# Side-chain substitutions in a minibinder against a Bacillota helix-turn-helix protein

The surface covered by the binder was the exposed edge of a β-sheet and the largely hydrophobic helical faces beside it. It belongs to a helix-turn-helix domain-containing protein from Bacillota, and the sequence used may be one domain of that protein.

Target sequence: MKFQKLYTVDDIAMMTGLTSRTIRNYLKDGKLKGKKIGAQWRFTEEDISALFTDKSFENEVTVSKNKMVIDFLEAKEQSKVSICSIVDYPCRDRKVVENICQEMIEQVNSYKNKDEIKFSYQYLKEEGKARFIVIGIPEKVIELLNKIK

Starting binder, 94 residues: EDAIIYVIIDKNGRIVIYVPLKAPAKSIADFVKELIEEIKKAGLDDIKKAKDKKEAIKAARKVAEALRPKYELILIPVEKDGKVGFLLKAKPKQ

The predicted pose of the binder on its target:
């Protein structure tokens, strides 16, 4: 006989690294579902997984990104390992992150075969962060990411 | 400060790594490099040959166990069109 494990708000906070306040806000917003048993909320593993589903992840990445990420996810089968790295870097000094972007441009221009690497840069002013999207073979992706200090 | 890192892997060897905030605290490139190496070593072939969600999740757990000393895993048991996903809780490296 199997018993389904039930989790508390504190359990989810420990598992995710989110605060209990954030978890309770997710309950309030309907992003997280559960049942109140006695004085405490209880959650199944499926309830927790729904918070972080593939659809939720795809919506967050593809909706907030650009057609490069969509094209990467929809690309035809390839024989080489390919990486799409999306990095949100909090920095309210836009000039600092623009210098990082310039270093990435210079690195890309130094490659003989530029077809193995692409990147985009976007400053998200309202959130105070830069978004770097770097797509290519692992070695070149890592070289560009090294410009983010 | 901890962040939740999203990883999606498909059967074509395409890997998406989403770092929504600055984490780990020092070197995003080193973090991504380590992640790619562990996926290639322990999980990528198993993910490619996985026949169902159960096998794909098992392959993803092997990758996560290799990263356990630094990270906590919240496995998203998603298998769709050959994709499997998981979450990592990043910790600052001392």
């Amino acid at each position: 006989m199997k018993f389904q494990k039930l989790y508390t708000v504190d359990d989810i906070a420990m598992m995710t690294g989110l605060t209990s306040r954030t978890i309770r806000n997710y309950l309030k917003d309907g992003k997280l579902k559960g049942k109140k048993i006695g004085a405490q909320w209880r959650f199944t593993e499926e309830d927790i997984s729904a918070l972080f589903t593939d659809k939720s992840f795809e919506n967050e990445v593809t909706v907030s990104k650009n057609k490069m990420v969509i094209d990467f996810l929809e690309a035809k089968e390839q024989s080489k390992v390919s990486i799409c790295s999306i990095v949100d870097y909090p920095c309210r000094d836009r000039k600092v992150v623009e210098n990082i972007c310039q270093e990435m441009i210079e690195q890309v221009n130094s490659y003989k075969n530029k077809d193995e690497i692409k990147f985009s840069y976007q400053y998200l002013k309202e959130e105070g962060k830069a978004r770097f999207i770097v797509i290519g073979i692992p070695e070149k992706v890592i070289e560009l990411l090294n410009k983010i200090k | 400060e901890d962040a939740i890192i999203y990883v999606i892997i498909d059967k074509n060897g395409r890997i998406v790594i989403y770092v929504p905030l600055k984490a780990p605290a020092k070197s995003i490139a080193d973090f991504v490099k380590e992640l790619i190496e562990e996926i290639k070593k322990a999980g990528l072939d198993d993910i490619k040959k996985a026949k169902d969600k159960k096998e794909a999740i098992k392959a993803a757990r092997k990758v996560a166990e290799a990263l356990r000393p630094k990270y906590e895993l919240i496995l998203i048991p998603v298998e769709k069109d050959g994709k499997v996903g998981f979450l990592l809780k990043a910790k600052p490296k001392q």

All structures and binding changes here were computed from predicted interfaces, and none was measured.

In the starting model, the binder's second strand ran along target S82 to D88, joined to it by backbone hydrogen bonds. The binder's first helix rested against target I83, V87, I142 and L145, and its first strand met target F57. Each trial made one substitution in the parent, the best design up to that point.

Trial 1. For K89E, in the binder's fourth strand, the prediction was weaker binding. The lysine had no consistent partner, whereas the glutamate lay against target F52. The binder also moved: its first strand gained backbone hydrogen bonds to target I86 and D88, while binder I15 lost its bond to target S82. This suggests that the charge reversal favored a different, less satisfactory strand pairing. The starting design remained the parent.

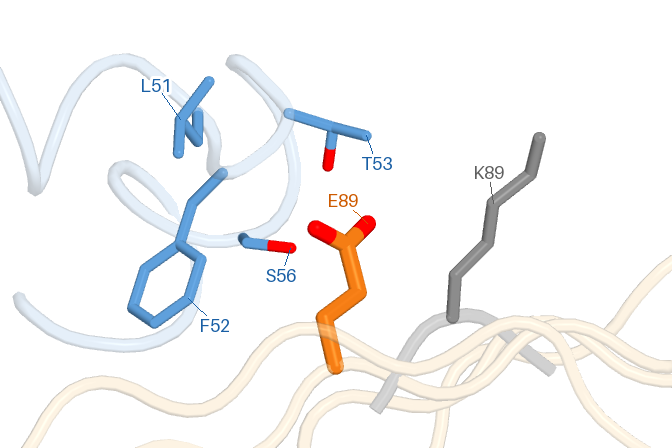
K89E near target F52, with the old binder laid onto the new pose and the old side chain gray, the new one orange and target residues blue. The close-ups each come from a single predicted structure, whose polar contacts are dashed; the discussion ignores those that don't recur across predictions.

Trial 2. Compared with the parent, K33I in the first helix was computed to be strongly unfavorable. The lysine had rested against target I142, but the variant could not be placed on the target with confidence, so its contacts offer no explanation. Lysine's long, flexible chain can cover a hydrophobic neighbor while leaving its charge in water, which a short, branched isoleucine may have been unable to imitate.

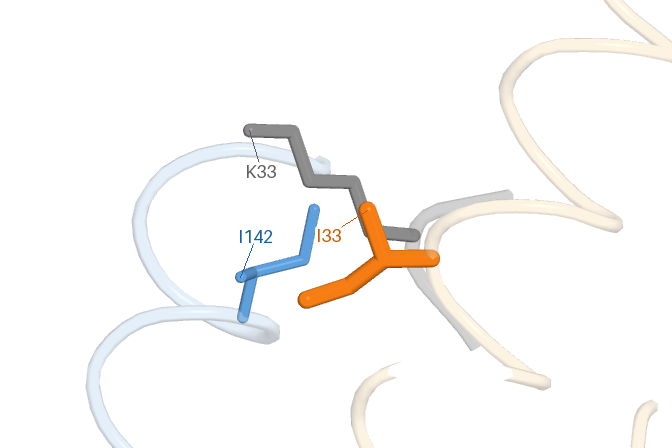
K33I near target I142, with the variant laid onto the earlier design's pose.

Trial 3. With G13V at the start of the second strand, the binder was predicted to hold the target more loosely. The backbone hydrogen bond to target S82 survived, but the pose changed, bringing binder Y6 to target L73 and binder N12 to target Q78. These gains do not explain the decline. Glycine may have allowed a backbone shape that valine adopts poorly.

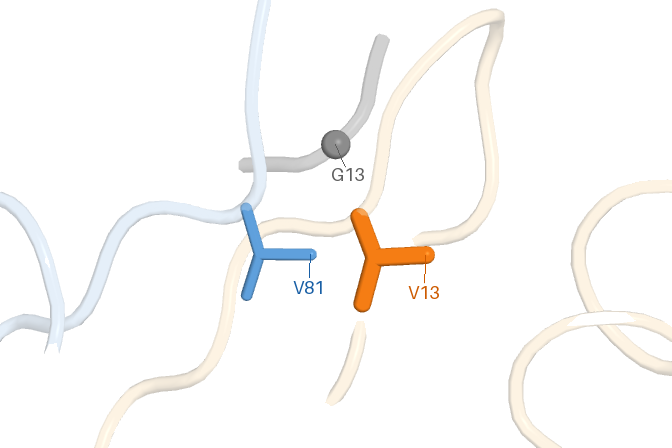
G13V beside target V81.

Trial 4. Y6V, in the first strand, left predicted binding about where it was. The tyrosine had leaned on target F57; the valine met target V61 instead, and binder V78 reached target F52. One hydrophobic contact apparently substituted for another, so the ring seemed dispensable. The parent was kept.

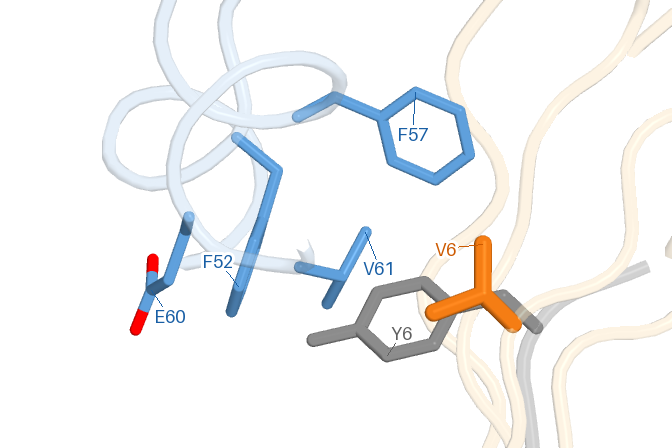
Y6V among target F52, F57, E60 and V61.

Trial 5. Against the parent, L44A in the second helix gave a large computed loss of binding. The leucine had only grazed target V81, and the alanine had no lasting contact. So small a change at the interface hardly accounts for the result; the leucine may have been supporting the binder's own fold.

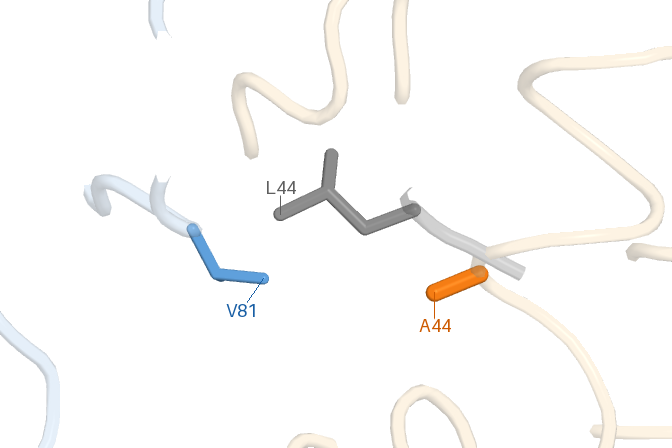
L44A near target V81.

Trial 6. With I4F in the first strand, the binder was expected to bind much as before. Neither side chain engaged the target consistently, so the larger ring added no direct contact. Binder L21 did settle against target D88, Y89 and P90, but without a net benefit, and the substitution was not kept.

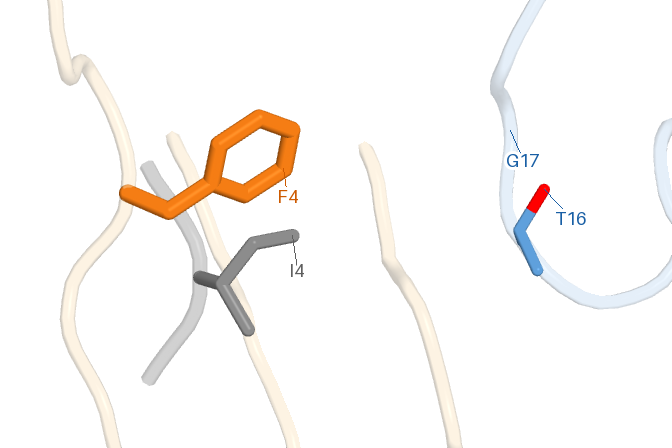
I4F near target T16 and G17.

Trial 7. As for Y18S, in the second strand, modelled binding ended up weaker. The tyrosine had lain against target F57, V61, I86 and D88 and hydrogen-bonded to D88 and R131. Serine retained only the I86 contact, and the binder shifted. This mixed patch probably suits tyrosine because its ring covers hydrophobic surface while carrying a hydroxyl out to charged partners. Serine has the hydroxyl but lacks the reach.

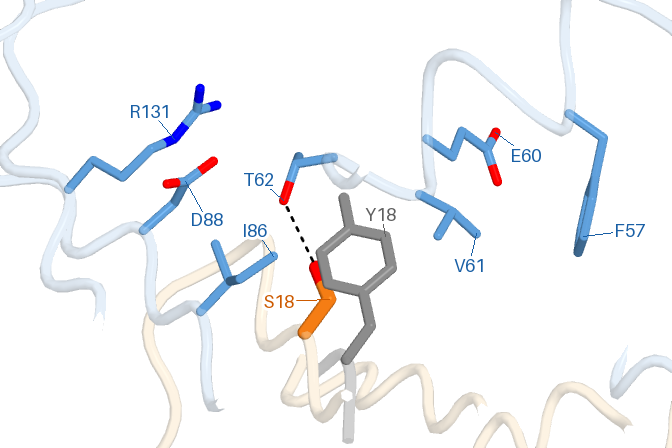
Y18S with target F57, V61, I86, D88 and R131.

Trial 8. The computed effect of I8N, in the first strand, was negative for binding. Isoleucine had sat against the ring of target F57, while asparagine merely brushed target L73. A polar amide is likely a poor match here, since it gives up water on burial and these side chains offer little in return.

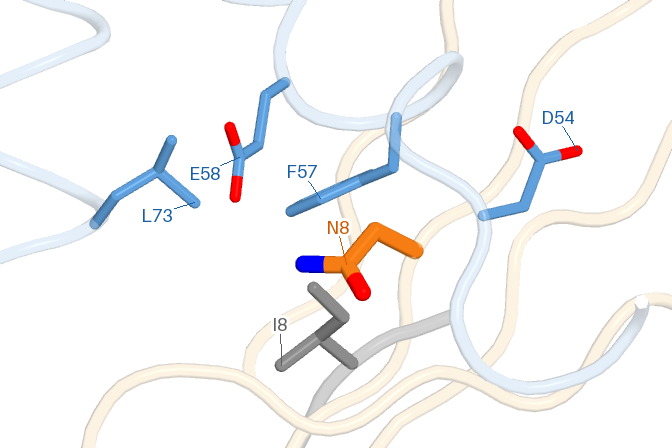
I8N near target F57 and L73.

Trial 9. Once R14I was introduced into the second strand, the predicted grip on the target loosened. Arginine had rested on target F72 and A75 and hydrogen-bonded to the backbone of both. Isoleucine kept only the nonpolar contact with F72, and the pose changed. A new hydrogen bond from binder K83 to the backbone of target L73 apparently did not make up for what arginine had supplied.

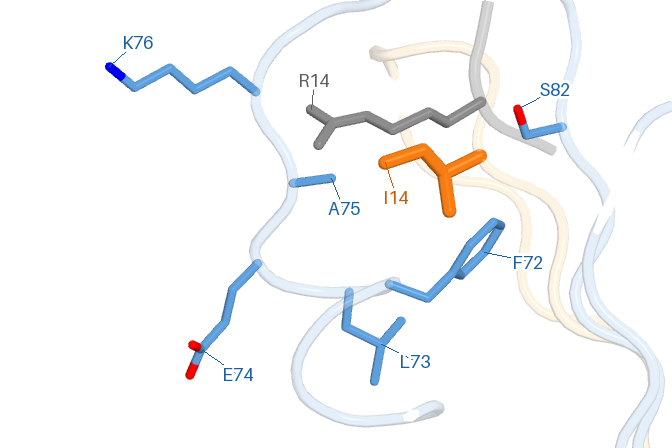
R14I with target F72, L73 and A75.

Trial 10. For P20D, at the end of the second strand, the prediction was tighter binding. Proline had just skimmed target D88. Aspartate formed a salt bridge with target K129, although it also sat near the like charge of D88. As the binder shifted, its L21 gained a backbone hydrogen bond to D88 and contacts with target Y89 and P90. Removing proline's constraint may have let the strand pairing extend, outweighing the repulsion. This variant became the parent.

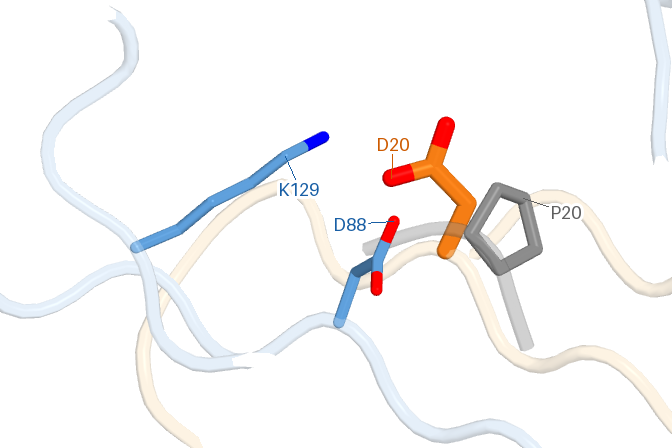
P20D with target D88 and K129.

Trial 11. Relative to the new parent, P24M in the loop before the first helix was computed to weaken binding sharply. Proline had nestled against target Y89, while methionine found no stable partner. Nearby, binder L21 lost target P90, binder K26 lost target K149, and binder I28 lost target Y89. Proline's rigid ring may have both fitted the aromatic surface and held the loop in shape.

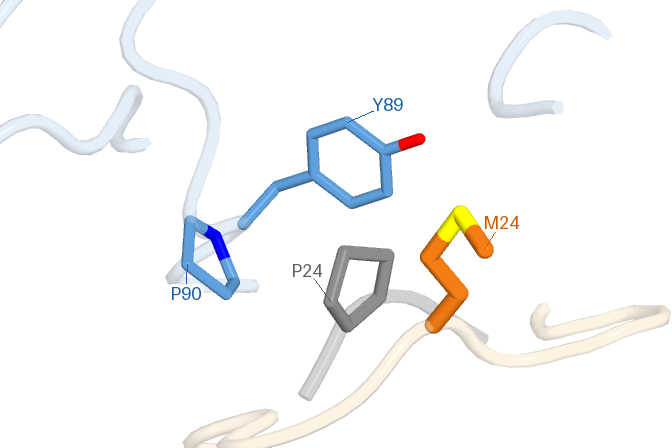
P24M near target Y89 and P90.

Trial 12. With E79K, in the loop after the third strand, the binder was predicted to bind more tightly. Glutamate had made no regular contact, whereas the lysine residue hydrogen-bonded through its backbone to target D54. The pose adjusted, adding contacts from binder I8 to target E58 and from binder R14 to target L73 and S82, though binder I28 lost target Y89 and I148. No salt bridge to the lysine appeared, so the charge reversal may simply have eased the loop's approach to an acidic patch. This variant, carrying P20D as well, became the parent.

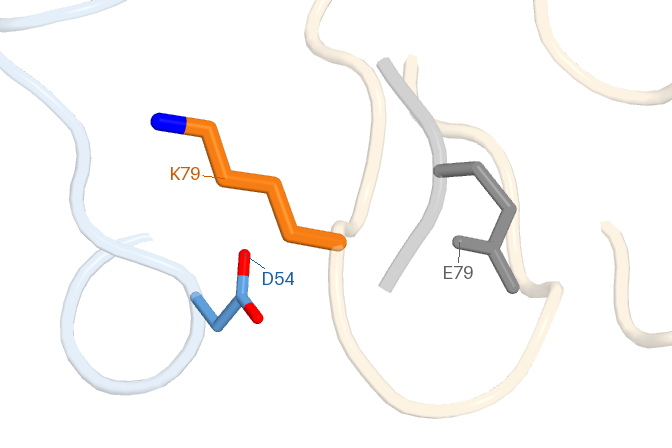
E79K near target D54, with the old binder laid onto the new pose.

Trial 13. G85F, in the fourth strand, made little difference to predicted binding. Glycine had been at the fringe of target F57, and phenylalanine reached target L73. Binder I28 regained target Y89 and I148, but binder I8 lost target E58 and V61, and binder R14 lost its hydrogen bond to L73. The gains and losses seemed to cancel, and the parent stayed.

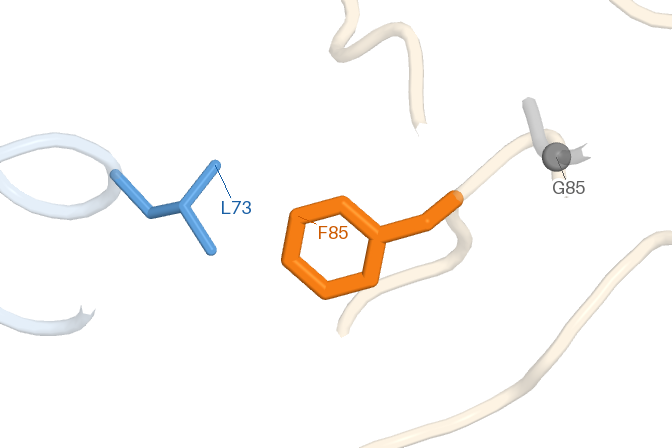
G85F near target L73, with the old binder laid onto the new pose.

Trial 14. Set against the parent, D81N in the loop after the third strand had an essentially flat computed outcome. Neither residue held on to the target. Binder Y18 gained target V61, while binder V78 and K80 lost touch with target D54. Removing this negative charge brought no evident advantage, and the change was not carried forward.

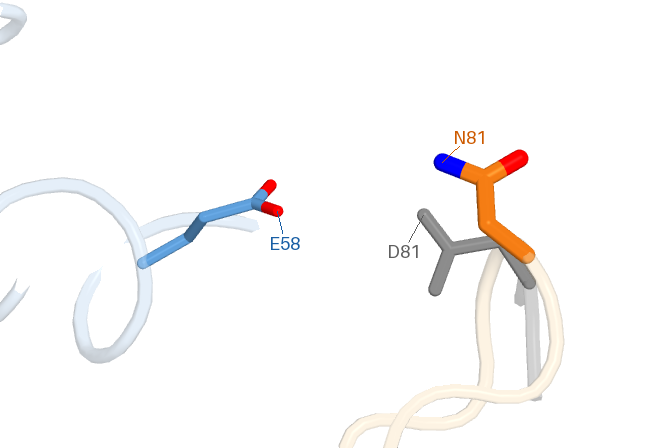
D81N near target E58.

Trial 15. With P24I in the loop before the first helix, modelled binding fell steeply. Like methionine, isoleucine failed to keep proline's contact with target Y89. The binder moved, and its I8 lost target E58 and V61. Neither a flexible nor a branched hydrophobic side chain had replaced proline, suggesting that its shape and backbone constraint mattered more than hydrophobicity alone.

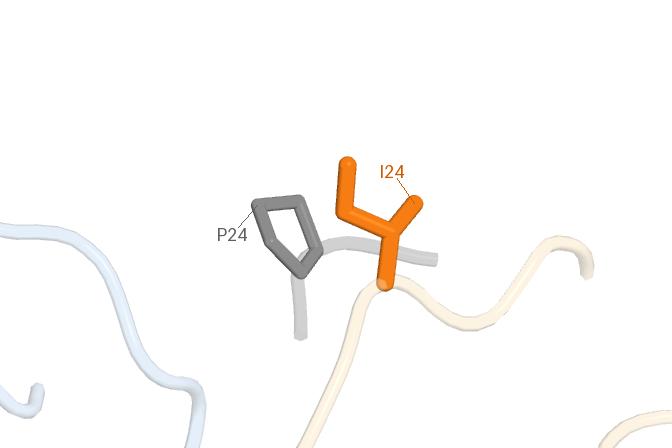
P24I, with the old binder laid onto the new pose and no target residue close enough to be drawn.

Trial 16. As for R68N, in the third helix, predicted binding ended up far weaker. Arginine had formed a salt bridge with target E45, which the shorter, neutral asparagine could not replace. The pose changed, with binder Y6 losing target V61 and binder I8 losing target F57 and E58. The charge pair probably helped anchor this side of the binder.

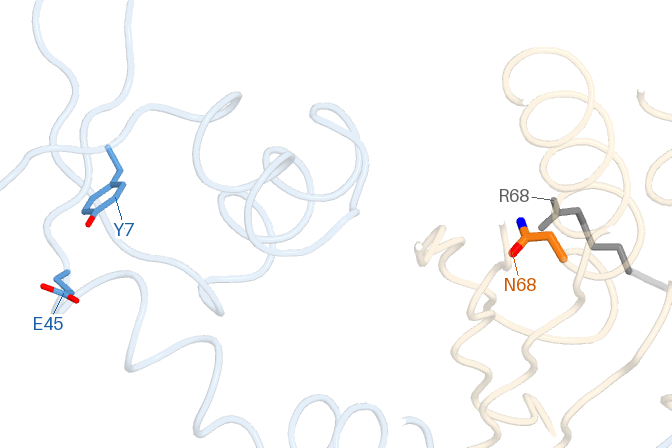
R68N with target Y7 and E45.

Trial 17. In comparison with the parent, L21F, just past the second strand, was computed to be much worse for binding. Leucine had made a backbone hydrogen bond to target D88 and fitted against target Y89 and P90. Phenylalanine lost that bond and only brushed target D88, P90 and K129. The binder shifted, its Y6 and I8 leaving target F57. The ring was perhaps too bulky to let the backbones meet.

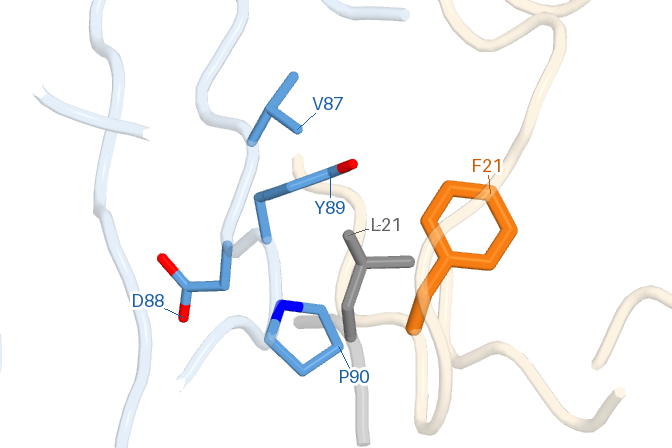
L21F with target D88, Y89 and P90.

Trial 18. Once L21P was made in the same loop, the binder was predicted to hold the target far more loosely. Proline, which has no backbone NH to donate, kept the contact with target P90 but lost Y89 and the hydrogen bond to D88. The pose again changed, and binder Y6 lost target F57 and V61. Both replacements for leucine broke the same backbone bond, pointing to its importance.

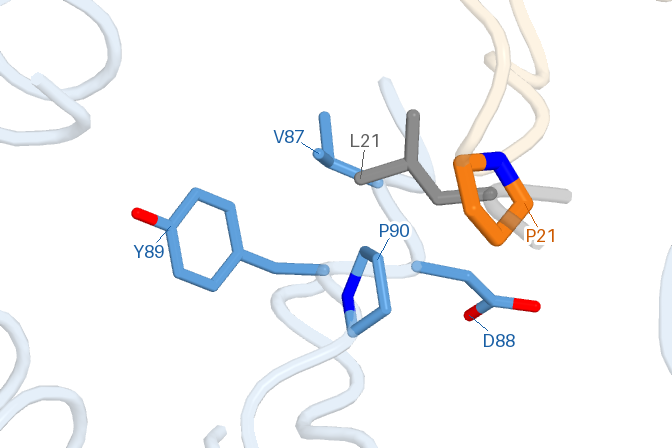
L21P with target D88, Y89 and P90.

The best design overall was the parent from trial 12, carrying P20D and E79K. It was predicted to bind far better than the starting design, and its interface was modelled with confidence.

Final binder: EDAIIYVIIDKNGRIVIYVDLKAPAKSIADFVKELIEEIKKAGLDDIKKAKDKKEAIKAARKVAEALRPKYELILIPVKKDGKVGFLLKAKPKQ

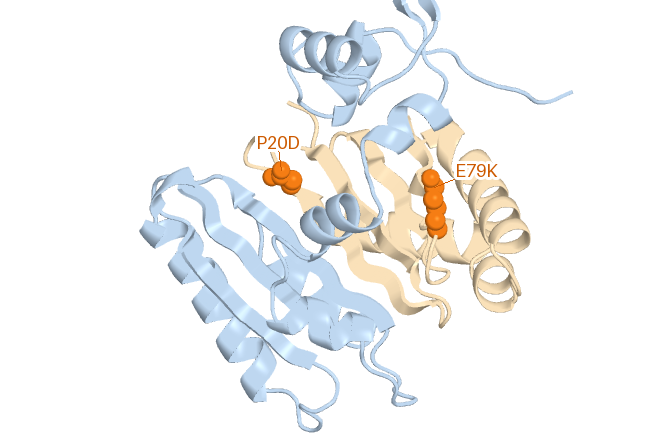
The whole final complex, with the target pale blue, the binder pale orange and the side chains that differ from the start as orange spheres.

The predictions favor a binder that pairs its backbone with target S82, C84, I86 and D88. Along that edge they favor glycine at binder position 13, arginine at 14 to reach the backbone of target F72, L73 and A75, and tyrosine at 18 to span target I86 and D88. Aspartate was preferred to proline at binder position 20, perhaps for the backbone freedom it allowed, since its salt bridge to target K129 was absent from the final model. Target Y89 and P90 were best served by binder L21 and P24.

Beside the strand, the models favor hydrophobic side chains at binder positions 6 and 8 over target F57 and V61, arginine at 68 opposite target E45, and lysine over glutamate at 79 near target D54. They also favor keeping binder K33, L44 and K89, for less certain reasons. The changes to avoid, by these predictions, are a polar residue at binder position 8, short replacements for R14, Y18 or R68, and anything at 21 or 24 that disturbs the loop's fit against the end of the target strand.